# Tuning a nanobody against a coral Roadblock dynein light chain

The target is dynein light chain roadblock from Scleractinia.

Target sequence: MAERATGEVKDVLKRIEDHENVVGVIIVDKDGQAIHSTLDAMETSYYIQHCSTLTAIARSTIRETDPTDDIQFFRIRTKKFEIMLAPERDYLLIVLQNIKTAGKFP

Starting nanobody, numbered sequentially along the chain: QVQLVESGGGLVQAGGSLRLSCAASGFTGIINYMAWYRQAPGKEREWVAAIILKSGSTKYADSVKGRFTISRDNAKNTVYLQMNSLKPEDTAVYYCYVIAISDYWGQGTQVTVSA

The predicted pose of the binder on its target:
Amino acid sequence: MAERATGEVKDVLKRIEDHENVVGVIIVDKDGQAIHSTLDAMETSYYIQHCSTLTAIARSTIRETDPTDDIQFFRIRTKKFEIMLAPERDYLLIVLQNIKTAGKFP
Amino acid sequence: QVQLVESGGGLVQAGGSLRLSCAASGFTGIINYMAWYRQAPGKEREWVAAIILKSGSTKYADSVKGRFTISRDNAKNTVYLQMNSLKPEDTAVYYCYVIAISDYWGQGTQVTVSA
């Protein structure tokens, strides 16, 4: 998947970014550089730094429990928003989402 | 850029000892999990030992318990594998491994244990 043509990645990104609750998408390479971001430079740098640390701790926690296991993705929901983190073979996908409020209609 | 630099491999007689080292640099955020894997010719890469850098907690494969010790020097971002009582079946390329944004592997260092 990650080794495939850039066109397939762009199509997946577009579908993610078009979801109404998504407010940010960042893809980070193995050297910690943004290869895609829908956020400004300051926000991008902020989330890369912190999400890289969160991912390293989360993966190490699972490996400490079972050294043959690994995380496929994880979500952190706060009172205000949700972060989804998916470590892929060659990059880290970061998705920021607003929390959908149940029962609220215009 | 991200680098893992291994050293300390070589040829040793059965019953002997070697100490491997792996220095890590260039990572974004922190690193917390470092491990050693090994791969003998014609076999799959297998996990050997791991250390959690923040806590110092260690784990070992059954085949090396009591003979190998993984340790850390956090000031140098370096881990070590002290290999004692070496056996011919320990012959392999030993790889340093870090898990963080992605999976990071060193180039490997050859360990050969002669009878």

All structures and binding changes described here were predicted by computer, and none was measured experimentally.

## CDR3 and the edge of CDR2

The first candidate carried I101R in CDR3, where the isoleucine lay against target S52 and L92. It ranked worse than the starting design. The arginine kept those neighbors, reached target V28, and hydrogen-bonded to target S52 and the backbone of D29 and K30. Binder Y37 gained a hydrogen bond to target R63, while binder S102 lost its bond to the target R89 backbone. The new bonds may not have repaid the cost of putting a charge in a partly nonpolar site.

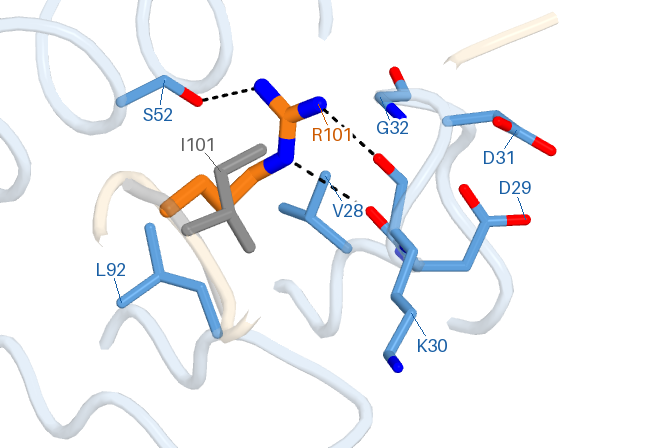
I101R beside target V28, D29, K30, S52 and L92, with the old side chain gray, the new one orange and target residues blue. These views use one predicted model apiece and draw its polar contacts as dashes; the discussion ignores those that don't recur across predictions.

S102K and D103R came next, both in CDR3. Binder S102 touched target K30 and hydrogen-bonded to R59 and R89. D103 bonded to target K30 and formed a salt bridge with R59, although it also sat near the like-charged D70. Predicted binding was greatly reduced, and the model could not place the nanobody reliably. Adding positive charge among basic residues while removing the salt bridge was a plausible cause, though neither mutation could be blamed individually.

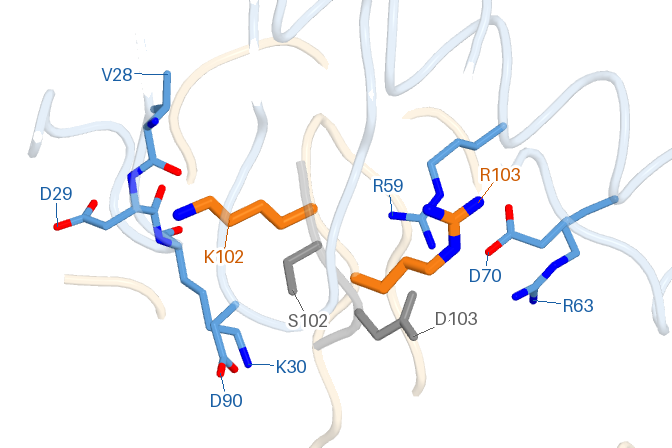
S102K and D103R laid onto the earlier pose, near target K30, R59, D70 and D90.

In CDR2, S57R replaced a serine that hydrogen-bonded to target E64. Predicted binding was essentially unchanged, so the starting design remained the current lead. The arginine formed a salt bridge with E64, but competition from water and the cost of ordering a long side chain may have cancelled any benefit.

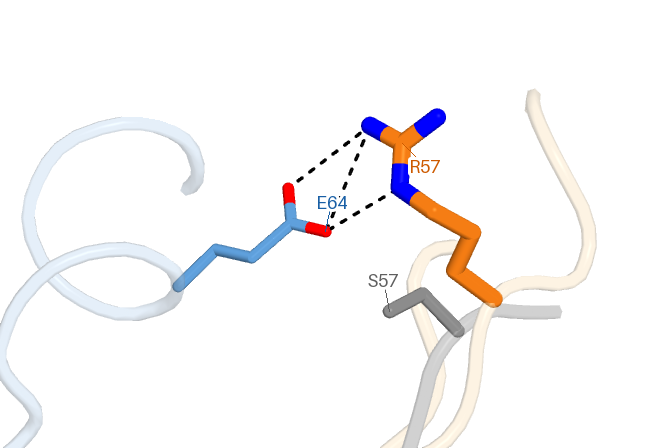
S57R with target E64.

Another candidate combined Y97R and A100L in CDR3. The tyrosine rested against target R63 and hydrogen-bonded to it, and the alanine bonded to target R59 through its backbone. The pair scored far below the current lead and gave no dependable binding geometry. Repulsion between the new arginine and target R63, crowding by the leucine, or both could have been responsible.

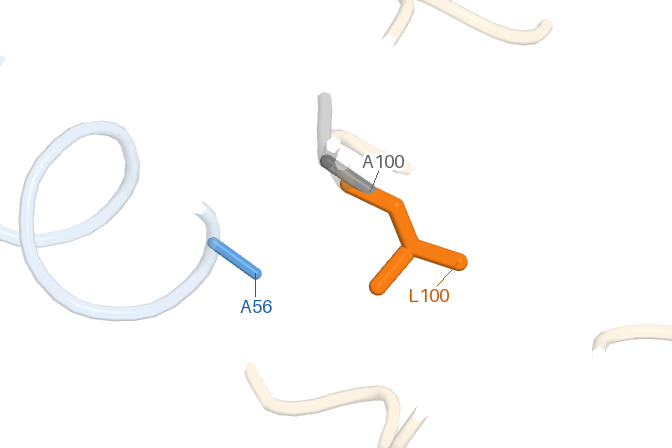
A100L next to target A56.

## CDR1 and the target's helical face

Y33L changed a CDR1 tyrosine whose ring lay against target S60 and R63. This candidate came out far behind in the prediction, with its placement on the target uncertain. A flat aromatic ring can support an arginine side chain in a way that branched leucine cannot, which suggested that hydrophobicity alone was insufficient here.

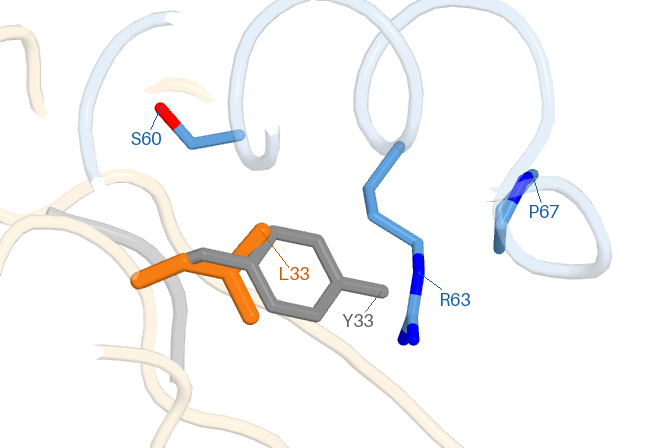
Y33L near target S60, R63 and P67.

T28R and G29R were introduced together in CDR1. The threonine contacted target S52, while the glycine only grazed target Q49, S52 and T53. The predicted effect was strongly negative, and no trustworthy complex emerged. The arginines may have been too bulky for a loop running so close to the helix, but this candidate did not separate their effects.

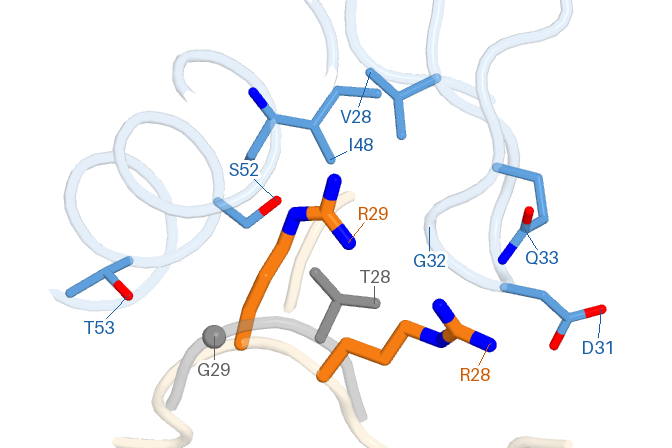
T28R and G29R laid onto the earlier pose, near target D31, I48, S52 and T53.

The next candidate paired I30P in CDR1 with I101V in CDR3. Binder I30 sat against target T53 and I57, and I101 against target S52 and L92. It ranked far worse, again without a well-defined placement. Both mutations trimmed nonpolar side chains, and proline also restricted the backbone and removed its amide hydrogen. Any of these changes might have loosened the fit.

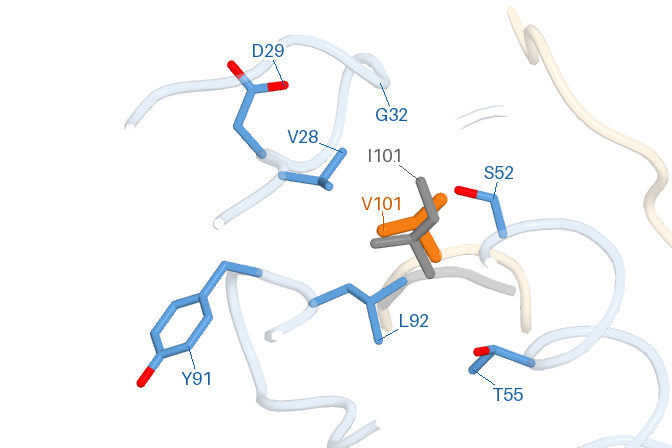
I101V among target V28, S52, T55, Y91 and L92.

## Around target R59 and S60

D103W replaced the CDR3 aspartate that paired with target R59, bonded to K30 and lay near D70. Predicted binding was sharply reduced, and the model did not settle on a complex. Although the mutation removed a negative charge near target D70, losing the salt bridge or accommodating a large ring apparently mattered more. The result was consistent with the earlier candidate containing D103R.

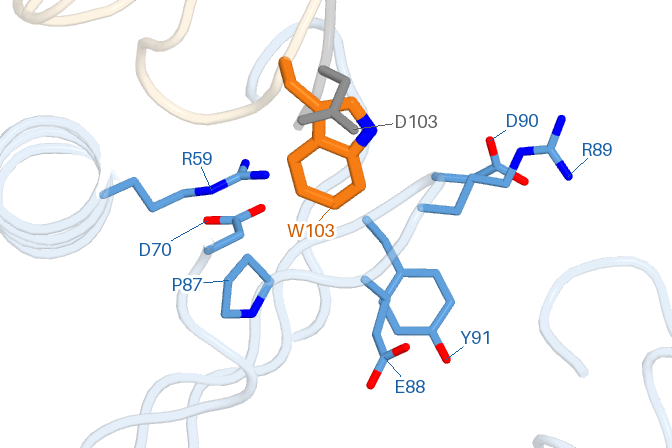
D103W laid onto the earlier pose, near target R59, D70, R89 and D90.

In CDR1, N32L replaced an asparagine that touched and hydrogen-bonded to target S60. The candidate scored below the current lead. Leucine contacted target A56, I57 and S60 but could not make the hydrogen bond. Despite gains at binder Y37, K59 and D103, binder I30 lost its contacts with target T53 and I57, and binder Y33 lost S60. The leucine seemed to gain its packing at its neighbors' expense.

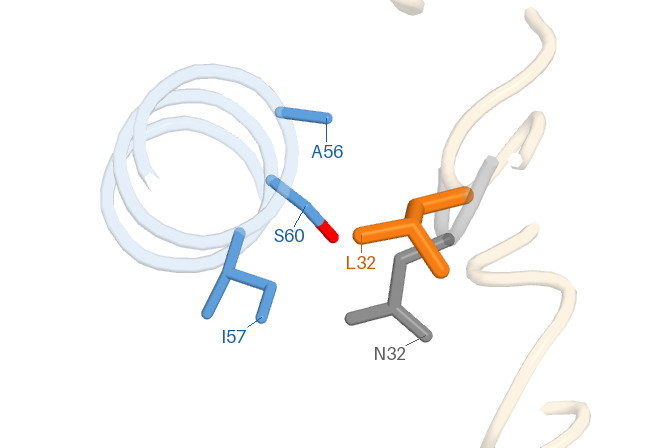
N32L with target A56, I57 and S60.

K59D in CDR2 was then combined with I99L in CDR3. Binder K59 hydrogen-bonded to the backbone of target E64, and binder I99 lay against target R59 and R63. This candidate came out ahead in the prediction and became the current lead. The aspartate had no persistent target contact, the leucine kept both arginine contacts, and binder I101 now also reached target T55. A better-seated CDR3 or a more favorable overall charge could have helped, but neither mutation was tested alone.

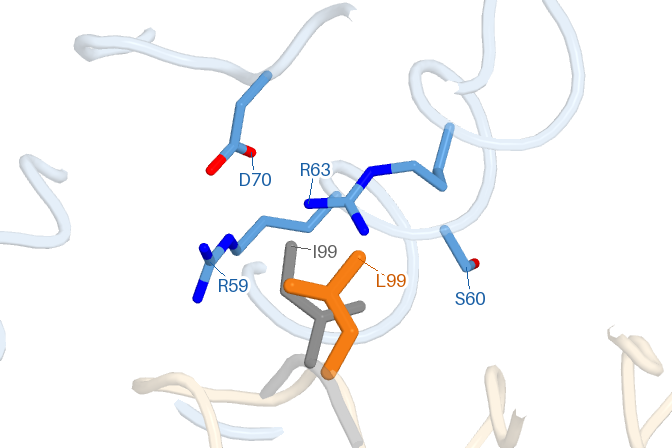
I99L near target R59, S60, R63 and D70.

## Where the loops met the helix

K54I changed a CDR2 lysine that had no lasting contact with the target. Predicted binding was improved, and the mutation joined K59D and I99L in the current lead. The isoleucine settled against target I57, which binder I30 also touched, probably extending a small hydrophobic patch. The gain came even though binder S57 lost its hydrogen bond to target E64.

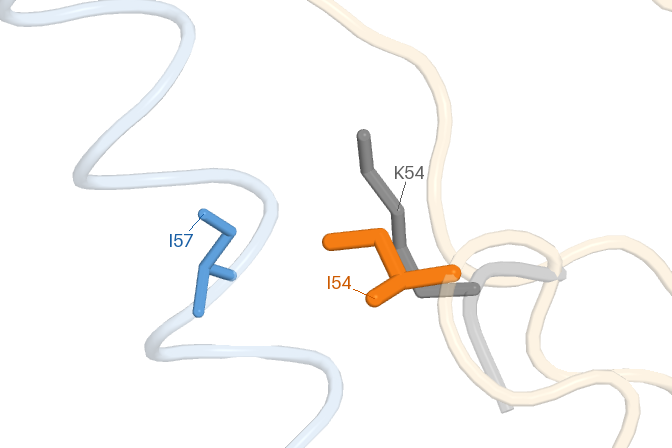
K54I with target I57.

T28P in CDR1 was tried with A100G in CDR3. In the current lead, the threonine touched target I48 and S52, and the alanine's backbone bonded to target R59. The pair scored above that lead, and both mutations were carried forward. Proline contacted target D31, G32 and S52, glycine kept the backbone bond, and binder S102 gained a hydrogen bond to target D90. Proline may have steadied CDR1, or glycine may have let CDR3 settle more closely; their contributions were not separated.

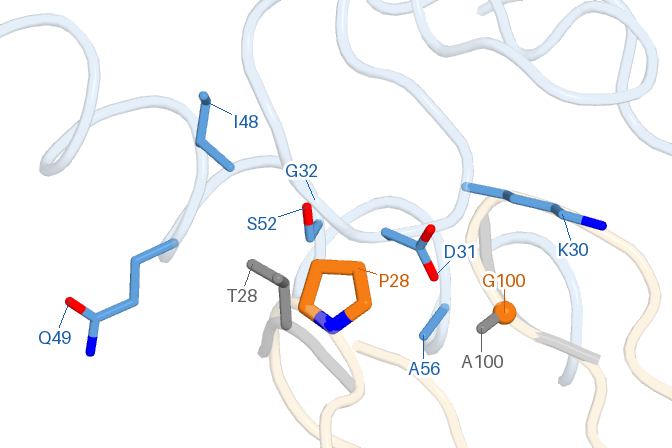
T28P and A100G near target D31, G32, I48, S52 and A56.

L99Q replaced the CDR3 leucine lying against target R59 and R63. The predicted effect was large and negative. Glutamine kept the R59 contact but lost R63, while binder P28 lost target S52 and binder S102 lost its bond to target D90. Since both isoleucine and leucine had touched both arginines, this position probably needed a nonpolar side chain against their hydrocarbon stems.

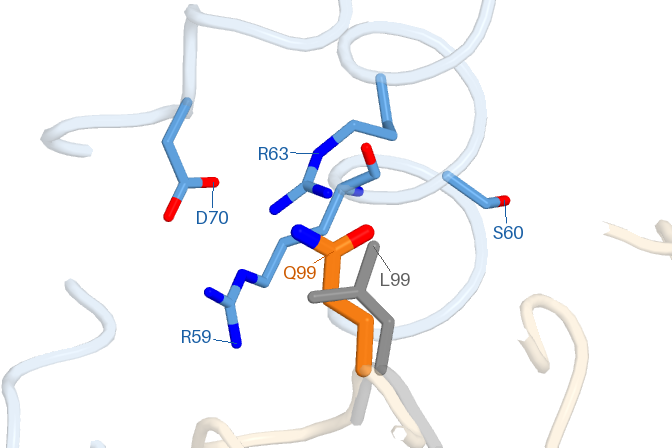
L99Q near target R59, S60, R63 and D70.

The following candidate carried G29D in CDR1 and S57G in CDR2. The glycine skimmed target Q49, S52 and T53, and the serine by then only brushed target E64. It ranked far worse than the current lead. The aspartate pressed against target S52 and T53, binder P28 lost S52, and binder I30 lost a backbone hydrogen bond to target T53. The new glycine made no stable contact. These losses suggested displacement of CDR1, although a contribution from S57G could not be excluded.

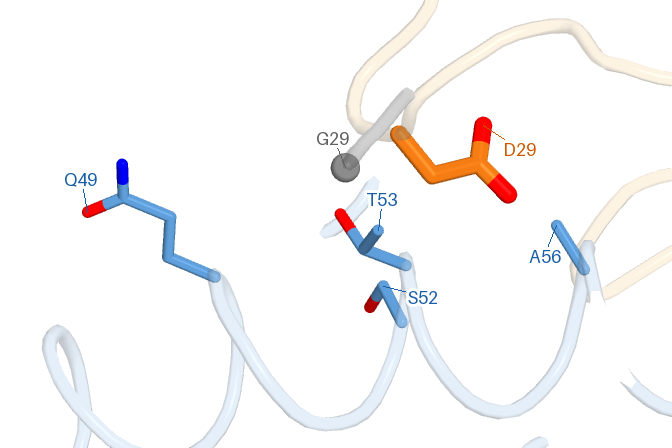
G29D near target Q49, S52, T53 and A56.

## Loop residues facing target S52 and beyond

I101G removed the CDR3 side chain that rested on target S52, T55 and L92. The candidate came out far behind in the prediction. Glycine made only glancing contacts, including with target T55 and L92. Binder Y33 and D103 each gained an interaction, but I52 lost its contact with target E64, and binder Y97 and S102 lost hydrogen bonds to target R63 and R89. Taken with the arginine result, this suggested that nonpolar bulk at position 101 anchored the loop.

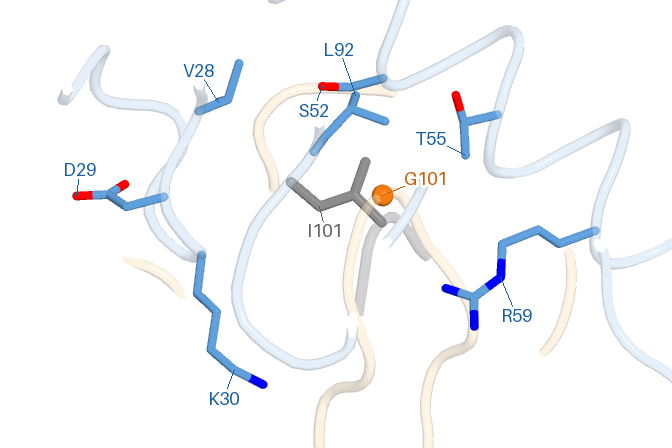
I101G near target V28, S52, T55, R59 and L92.

G29R was then tested alone, replacing the CDR1 glycine that lightly touched target Q49, S52 and T53. Predicted binding was greatly reduced, and the nanobody's position became uncertain. This mutation was therefore sufficient to disrupt the modelled complex in the current lead. Candidates with either charge here had fared badly, pointing to a lack of room or a backbone shape that required glycine.

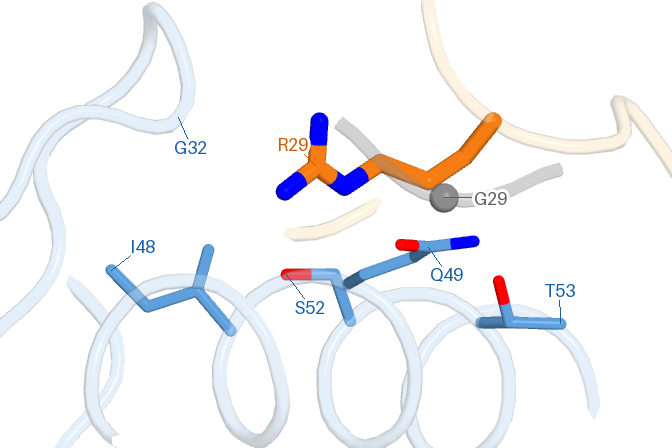
G29R near target G32, I48, Q49, S52 and T53.

S55T changed a CDR2 serine with no consistent target contact. It ranked about level with the current lead and was not kept. Threonine did not engage the target either, so its extra methyl group probably had little to act on.

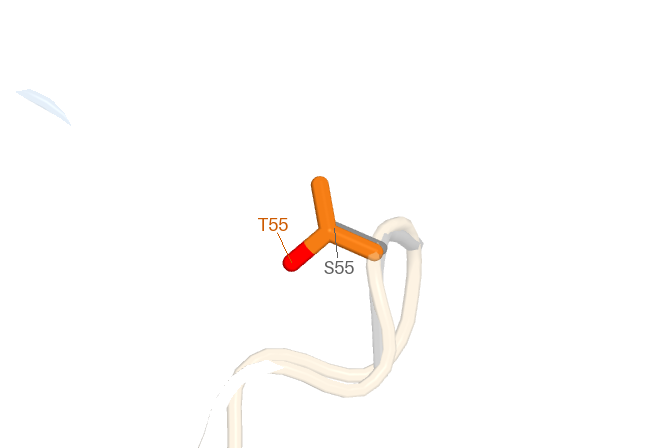
S55T, with no target residue close enough to be drawn.

## The interface as a whole

The best design carried T28P, K54I, K59D, I99L and A100G. It ranked far better than the starting nanobody, and its interface was predicted with confidence.

Final sequence: QVQLVESGGGLVQAGGSLRLSCAASGFPGIINYMAWYRQAPGKEREWVAAIILISGSTDYADSVKGRFTISRDNAKNTVYLQMNSLKPEDTAVYYCYVLGISDYWGQGTQVTVSA

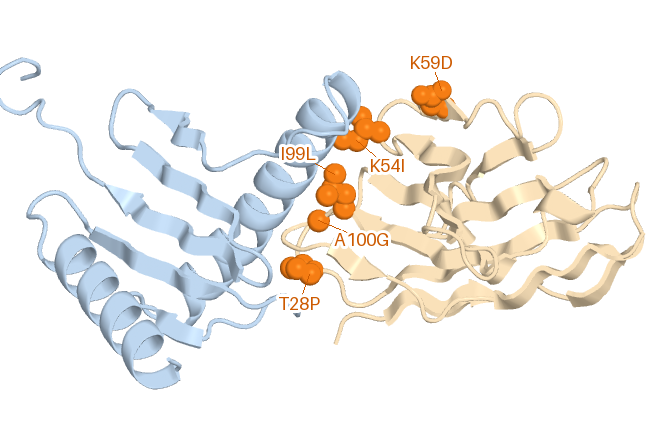
The whole final complex, with the target pale blue, the binder pale orange and the side chains that differ from the start as orange spheres.

The predictions favored nonpolar side chains along the target's helix: isoleucine at binder 101 against target S52, T55 and L92, leucine or isoleucine at binder 99 against target R59 and R63, and isoleucine at binder 54 against target I57. Binder I30 shared that last patch, though it was never mutated alone.

They also favored keeping specific partners for the helix's polar residues: binder D103 for target R59, the ring of binder Y33 for target R63, and binder N32 for target S60. Binder Y97 and S102 supplied further hydrogen bonds, although both were changed only in pairs. Close to the helix, the preferred loops had glycine at binder 29, with P28 and G100 supported as a combination. Binder D59 likewise had support only alongside L99, and the substitutions tried alone at binder 55 and 57 made little difference.

The changes to avoid, according to these predictions, were bulky or charged side chains at binder 29, charge or loss of bulk at 101, a polar residue at 99, and loss of the salt bridge from 103. Extra contacts were no guarantee of better predicted binding, particularly when they came at the cost of contacts made by neighboring residues.